# Designing a minibinder against N-acetylneuraminate epimerase

How can one small protein satisfy a surface that mixes aromatic rings, greasy side chains, hydroxyl groups and charges of both signs? Covering the oily parts is favorable, but any polar group buried along with them loses its water and needs a new partner. That is the problem posed by this site, built mostly of loops and strands, on N-acetylneuraminate epimerase from Flavobacteriales.

The target sequence is: MSLKTKLFLLSLFGFCLASAQTLNFKHLADMSTRRGAISSAIVGDNIYVSNGYKDTDGYANFIEKYSIKDNRWSIINSSLVPKRFANSETYDNKIYIFNGWGNSHLEIVDLETHKIKKGAVNRAYTGNAGSAIHNGKIYTFGGSGLNNAAITVFSDRFQYYDIASDTWHPLPNMPNAREARGKIVNDKLYVIGGFNGTSSRLVNVFDLNKNQWTEQYTMPAAISGHSLAVSGNKIFIAGGYNNQTFLAYFDTETNKLHRLSSNMIPRRHAAAEIYNNKLYIMGGSTASSTKSAIKSIQVADIGEEVLSAK

The 64-residue binder starts as: MPKILEDPKVLFLFFQLRDIMDEVGIPYYKGKLSKDEIKTVLETAADEGYDYKLSRRILKEIFQ

Co-folded model of the target and the binder:
């Protein structure tokens, strides 16, 4: 074996080790309040964070704006119903806030006036559900609620809210009842991981064009308490109950999970957003007690090698 | 829904007690708790500064 061949093979081994991509997070300005089980939405270069449990008594009744440009938080409204494990989605310069334990309200925040109005009540609300928006419809799935004896029941419910008509509509139930997170990519809803007494390895895929659950994949890791953000065909998965520094992306073209290394601080029940090829992770907690809630937001460049990977 | 949980302050504490169950490795989603499990949750809740009397009432009414 020639010296050039040995050096080439050593270069390949170094490249293979370096191909375990590392995202380097840096801290940004703190949120106003230590909060977990928050919901987020992004509009332009502003991230909006709503509700959540706090390190003090009660749940947050406010929505904060993070200006990416200014690295600054400001509270834009403090009159939300207090809740944890709610969802939020954005459409037409509004934030739709729904679900959460103990609350069936749909609240709509106008991002120009900062005023709140109420939308149609969701009689089948849950907490710790997933959501995604597509073509003026807000999809929500899974979660948990309480039965008449106040015992936890995991939900397989799937439904959408039609923004134009202000109405809720049922969809075919999920194949597996669980608290869940999900994102829509190329007209398919990907429900990734979750919890129903144990953390899930499942990825369930709903085809929005066929109106059917069509695919199921099993990840090599069980994931719950995580947050999701999308870039192109990649769904980034950050934090979690079992591994609070977990970082990966699910590639919707290959249906495979790709682990990433990072210096992200430990988090469960955080929120994630992607803007301009940067991954933002905010809030959450470090233990089961809400007193462990954090106010940190971190950002990392995703990097071209990850963005272009197939 | 049990009437005790109609008060928002009580409902808040109920969910905090579920978080404490998770903290100490007691599955809140399996239904009723043993006397020893209730004692463990109640002692942990008191150590974390939650209302002892109300916590005990919730645990007994919901989980016993």

Every structure and effect described here is computed rather than measured. Each mutant carries two mutations in the binder and is compared with the template, meaning the best design so far.

1. Does histidine in place of Met1, with tryptophan in place of Phe14, leave binding unchanged? No, predicted binding drops sharply. In the template, Met1 at the binder's tip and Phe14 on its first helix both rest against the target's Leu146, and Phe14 also reaches the target's Ala150. Histidine is more polar and tryptophan bulkier, so either might suit this greasy patch poorly, but the mutant has no reliable modelled pose to check.

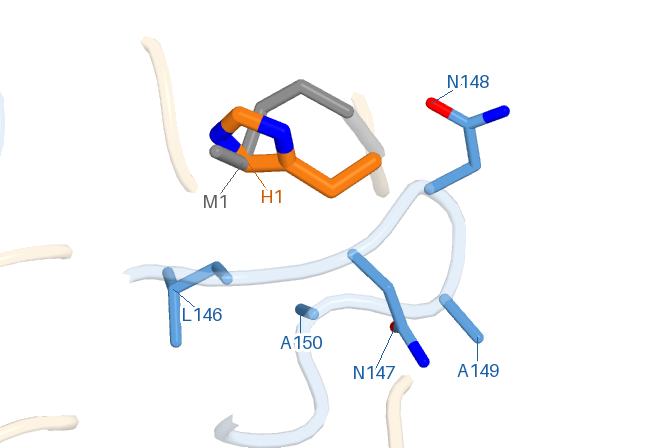
Histidine in place of Met1 near the target's Leu146 and Asn148, with the old side chain gray, the new one orange and target residues blue. Each close-up shows one of several predicted models, with close polar atoms joined by dashes; a bond that most other predictions lack is treated as absent in the text.

2. Do glutamate in place of Phe15 and serine in place of Asp19 weaken the interaction? Yes, the prediction is far weaker. On the first helix, Phe15 lies against the target's Trp101, while Asp19 forms a salt bridge with the target's Arg84. The mutant cannot be placed with confidence, though giving up both a ring and an established charge pair is a plausible cause.

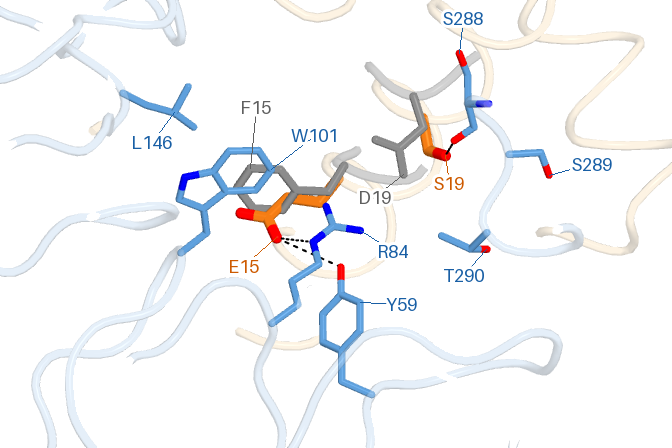
Glutamate in place of Phe15 and serine in place of Asp19, with the target's Arg84 and Trp101.

3. How does binding shift, if at all, with valine in place of Phe14 and tyrosine in place of Asp22? It is predicted to shift steeply downward. Asp22, further along the first helix, hydrogen bonds to the target's Tyr241 and Ser288. Tyrosine may disrupt those bonds, and valine may be too short to cover the target's Leu146 and Ala150. No dependable pose emerges to settle it.

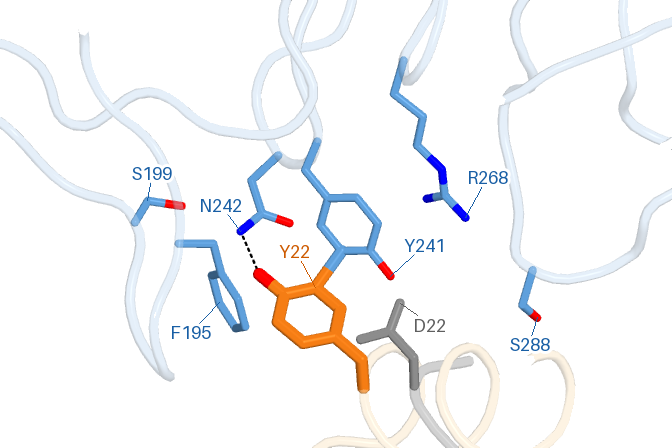
Tyrosine in place of Asp22, near the target's Phe195, Tyr241 and Ser288.

4. Is binding unchanged with leucine in place of Phe15 and glutamate in place of Asp19? No, computed binding falls a long way, and the binder's position becomes uncertain. Both mutations look conservative, but leucine offers the target's Trp101 no flat ring, and glutamate carries its charge one carbon further out, possibly misaligning it with the target's Arg84.

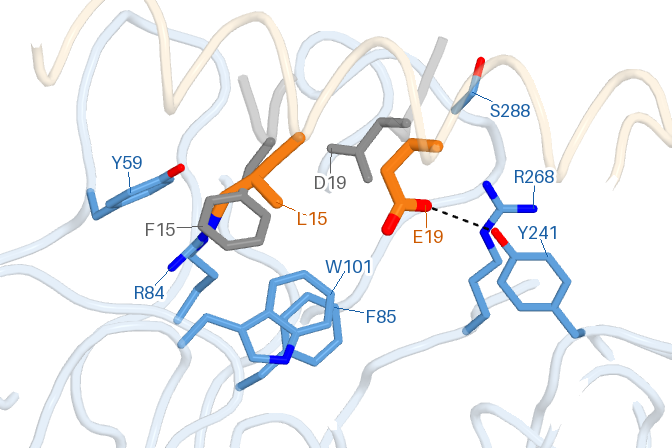
Leucine in place of Phe15 and glutamate in place of Asp19, with the target's Arg84 and Trp101.

5. Do tyrosine in place of Phe12 and alanine in place of Arg18 loosen the interaction? Yes, the modelled interaction weakens. Phe12, on the first helix, covers the target's Asp57, Gly58 and Tyr59. Tyrosine gains a hydrogen bond to the Gly58 backbone but leaves Asp57. Alanine drops Arg18's hydrogen bond to the target's Thr152 and makes no lasting contact, so the losses may outweigh the new bond.

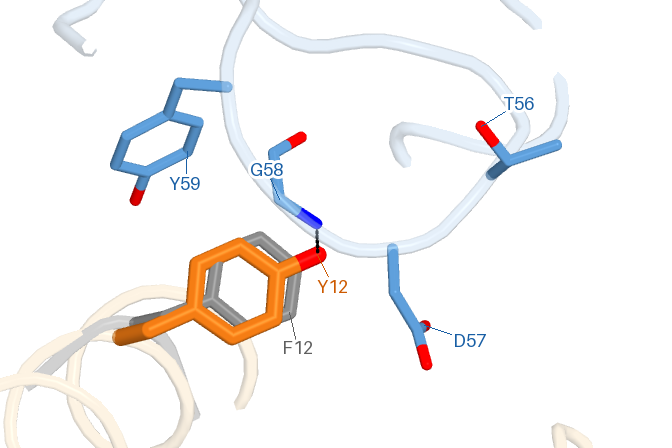
Tyrosine in place of Phe12, beside the target's Asp57, Gly58 and Tyr59.

6. Which way does binding move with arginine in place of Asp22 and proline in place of Gly31? It moves strongly upward in the prediction. Arginine trades aspartate's hydrogen bonds for one to the target's Ser224 and lies against the target's Phe195 and Tyr241, a good setting for a long side chain with a flat, cationic tip. Proline, in a binder loop, packs against the target's Ile151, which glycine only grazes, and may stiffen that loop. The binder's Phe15 also reaches the target's Arg84 and Leu146, although its Tyr29 loses some packing. The credit cannot be divided, and both mutations enter the template.

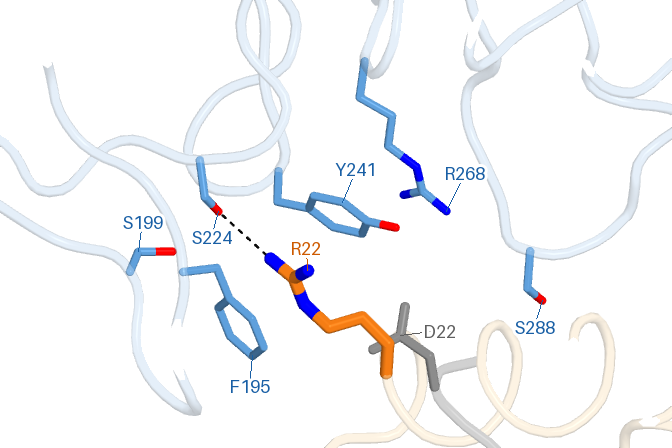
Arginine in place of Asp22, among the target's Phe195, Ser224 and Tyr241.

7. Does glutamine in place of Phe14, with methionine in place of Glu23, leave binding as it is? No, predicted binding goes far down. In the new template, Glu23 on the first helix forms a salt bridge with the target's Arg268, which neutral methionine cannot do. Glutamine, meanwhile, offers a polar amide to the target's Leu146. Both are plausible costs, but there is no trustworthy pose to confirm either.

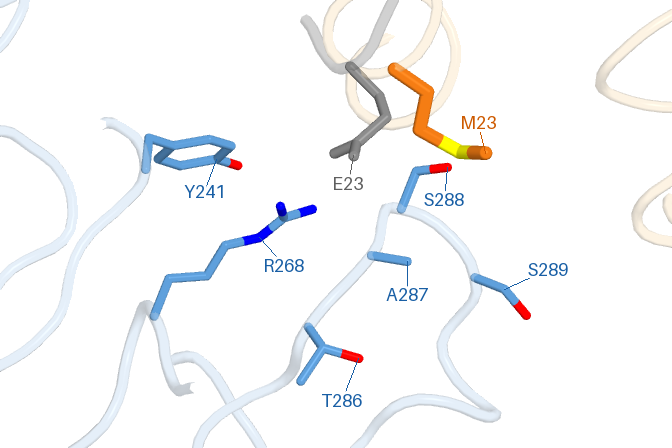
Methionine in place of Glu23, laid onto the template's pose near the target's Arg268 and Ser288.

8. Do glutamate in place of Phe15 and valine in place of Ile62 weaken the interaction? Yes, it is predicted to weaken. Glutamate still touches the target's Trp101, pairs with its Arg84 and hydrogen bonds to its Tyr59, but loses contact with its Leu146. Valine, on the third helix, keeps isoleucine's contact with the target's Ala150. The new polar bonds may not repay the cost of stripping water from a charge and removing a ring.

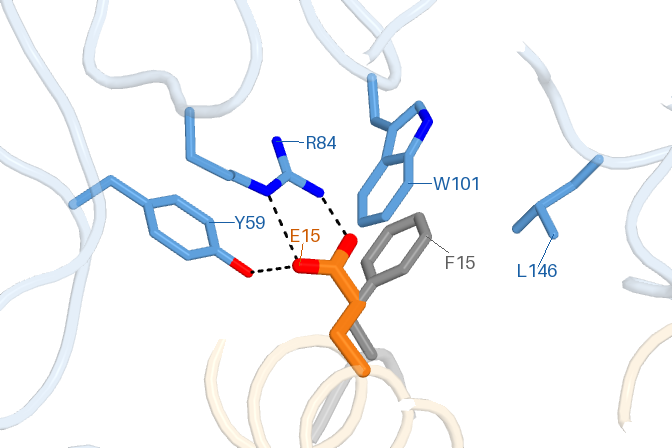
Glutamate in place of Phe15, among the target's Tyr59, Arg84, Trp101 and Leu146.

9. What happens to binding with proline in place of Phe12 and lysine in place of Glu48? Computed binding shifts sharply downward. Proline keeps only the target's Tyr59 from phenylalanine's footprint, and it can distort a helix. Lysine, on the second helix, retains the hydrogen bond to the target's Ser288 but packs less against it and reverses the charge. New hydrogen bonds from the binder's Glu23 and Tyr50 evidently do not compensate.

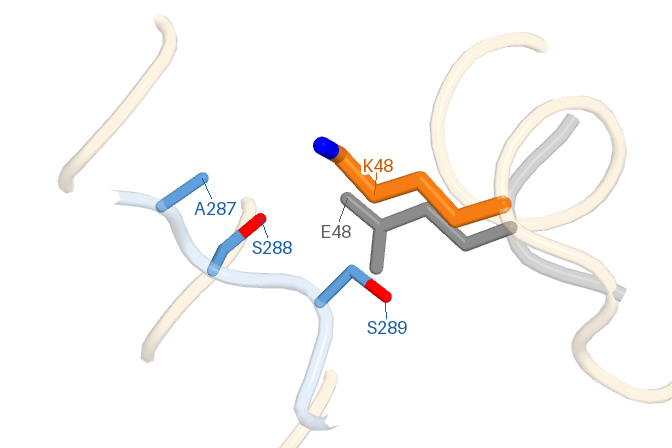
Lysine in place of Glu48, beside the target's Ser288 and Ser289.

10. Is binding unaffected by valine in place of Phe15 and methionine in place of Pro31? No, it is expected to fall greatly, and no convincing pose remains. Valine is probably too short to span the target's Arg84, Trp101 and Leu146 as phenylalanine does, while methionine may relax the loop beside the target's Ile151.

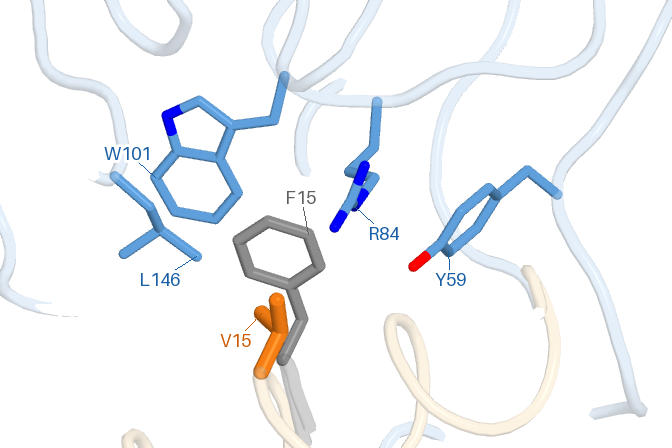
Valine in place of Phe15, near the target's Arg84, Trp101 and Leu146.

11. Do leucine in place of Phe15 and methionine in place of Gln16 weaken the interaction? Yes, the modelled interaction is weaker. Leucine keeps the target's Trp101 and makes a backbone hydrogen bond to its Arg84, but misses its Leu146. Next door, methionine exchanges glutamine's hydrogen bond to the target's Ser288 backbone for packing on its Thr290. Every Phe15 replacement so far fares worse, which suggests the ring matters, though each comes with a second mutation.

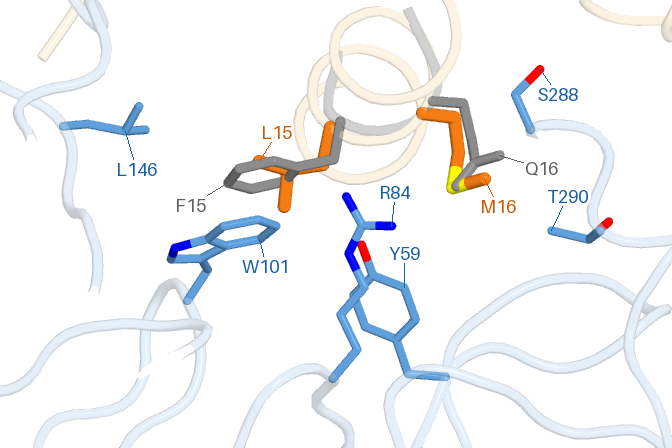
Leucine in place of Phe15 and methionine in place of Gln16, with the target's Trp101, Leu146, Ser288 and Thr290.

12. How does binding respond to valine in place of Pro2 and phenylalanine in place of Ile62? The prediction shifts far downward. Pro2, in the binder's opening loop, sits on the target's Ala149 and Ala150, whereas valine merely brushes the target's Asn148. Phenylalanine still meets Ala150, but the binder's Met1 loses its backbone hydrogen bond to Asn148, and its Phe63 leaves the target's Ile151. Lost rigidity or added bulk may unsettle this corner.

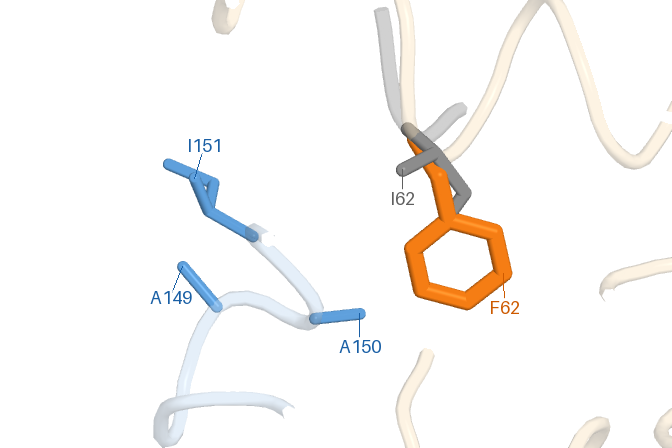
Phenylalanine in place of Ile62, beside the target's Ala149, Ala150 and Ile151.

13. Does tyrosine in place of Phe14, with isoleucine in place of Arg18, leave binding unchanged? No, predicted binding goes up. Tyrosine preserves the packing on the target's Leu146 and Ala150 and adds a hydrogen bond to the Ala150 backbone. Isoleucine makes only glancing contact and gives up the bond to the target's Thr152, but it removes a positive charge close to the target's Arg84. That relief may help, although alanine also removes the charge in mutant 5 without a net gain. Both mutations join the template.

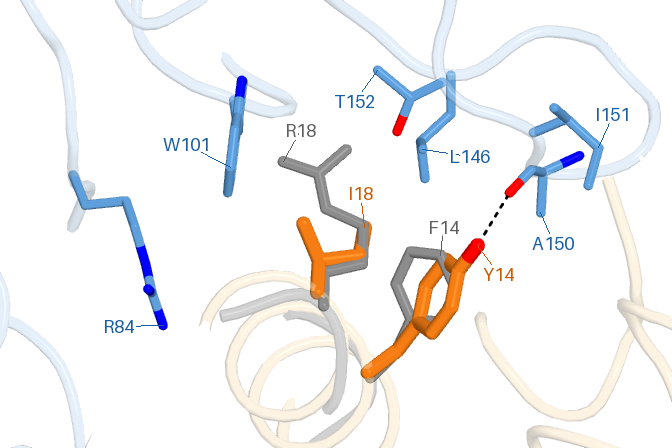
Tyrosine in place of Phe14 and isoleucine in place of Arg18, with the target's Arg84, Leu146, Ala150 and Thr152.

14. Do phenylalanine in place of Arg22 and leucine in place of Tyr28 weaken the interaction? Yes, by a large predicted margin. Phenylalanine still packs against the target's Phe195 and Tyr241 but cannot hydrogen bond to its Ser224. Leucine, in the loop after the first helix, keeps the target's Thr152 and loses Phe195, while the binder's Tyr29 slips off the target's Phe154 and Gly197. Hydrophobic side chains alone seem insufficient here.

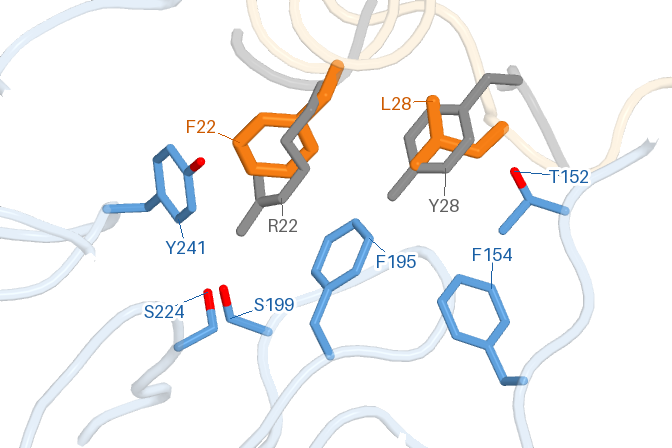
Phenylalanine in place of Arg22 and leucine in place of Tyr28, with the target's Thr152, Phe195, Ser224 and Tyr241.

15. Does binding shift with asparagine in place of Leu5 and lysine in place of Pro31? It shifts well downward in the computation. Leu5, in the opening loop, only skims the target's Ala150, and asparagine loses even that. Lysine packs against the target's Ile151, which proline now touches only lightly. However, the binder's Met1 lets go of the target's Leu146, Asn148 and Ala150, hinting that the damage is indirect and the binder's tip is displaced.

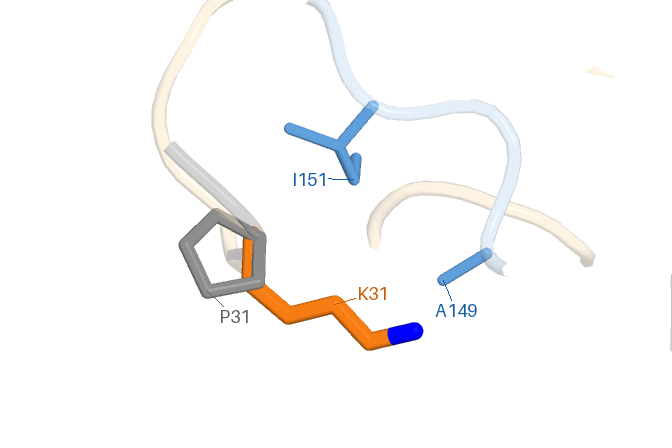
Lysine in place of Pro31, near the target's Ala149 and Ile151.

The best design is mutant 13, which carries Tyr14, Ile18, Arg22 and Pro31. It has a confidently modelled interface and is predicted to bind far better than the starting design.

Its sequence is: MPKILEDPKVLFLYFQLIDIMREVGIPYYKPKLSKDEIKTVLETAADEGYDYKLSRRILKEIFQ

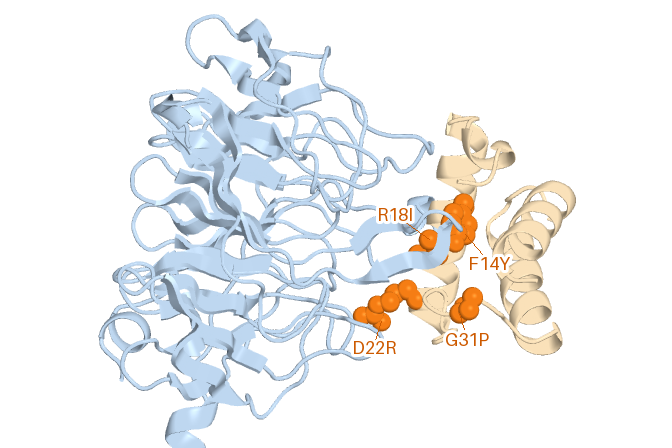
The whole final complex, with the target pale blue, the binder pale orange and side chains that differ from the start as orange spheres.

What does this target want? Because the mutations come in pairs, each preference is an inference. The predictions favor a first helix with aromatic side chains of particular sizes: Phe12 over the target's Asp57 to Tyr59, Phe15 against its Trp101 and Leu146, and Tyr14 on its Leu146 and Ala150, with a hydroxyl for the backbone. Further along, they favor Asp19 and Glu23 opposite the target's Arg84 and Arg268, and Arg22 reaching past the target's Phe195 and Tyr241 to its Ser224. The binder's Gln16 and Glu48 supply polar partners for the target's Ser288, and uncharged Ile18 is compatible with the nearby Arg84.

Around this core, the predictions favor keeping the binder's Tyr28 and Tyr29 on the target's Phe195 and Phe154, proline at binder positions 2 and 31, and nonpolar Met1, Leu5 and Ile62 near the target's Ala150. They disfavor swapping the helix's rings for smaller or charged side chains, disturbing its salt bridges, and loosening the binder's tip, even when new hydrogen bonds appear in return.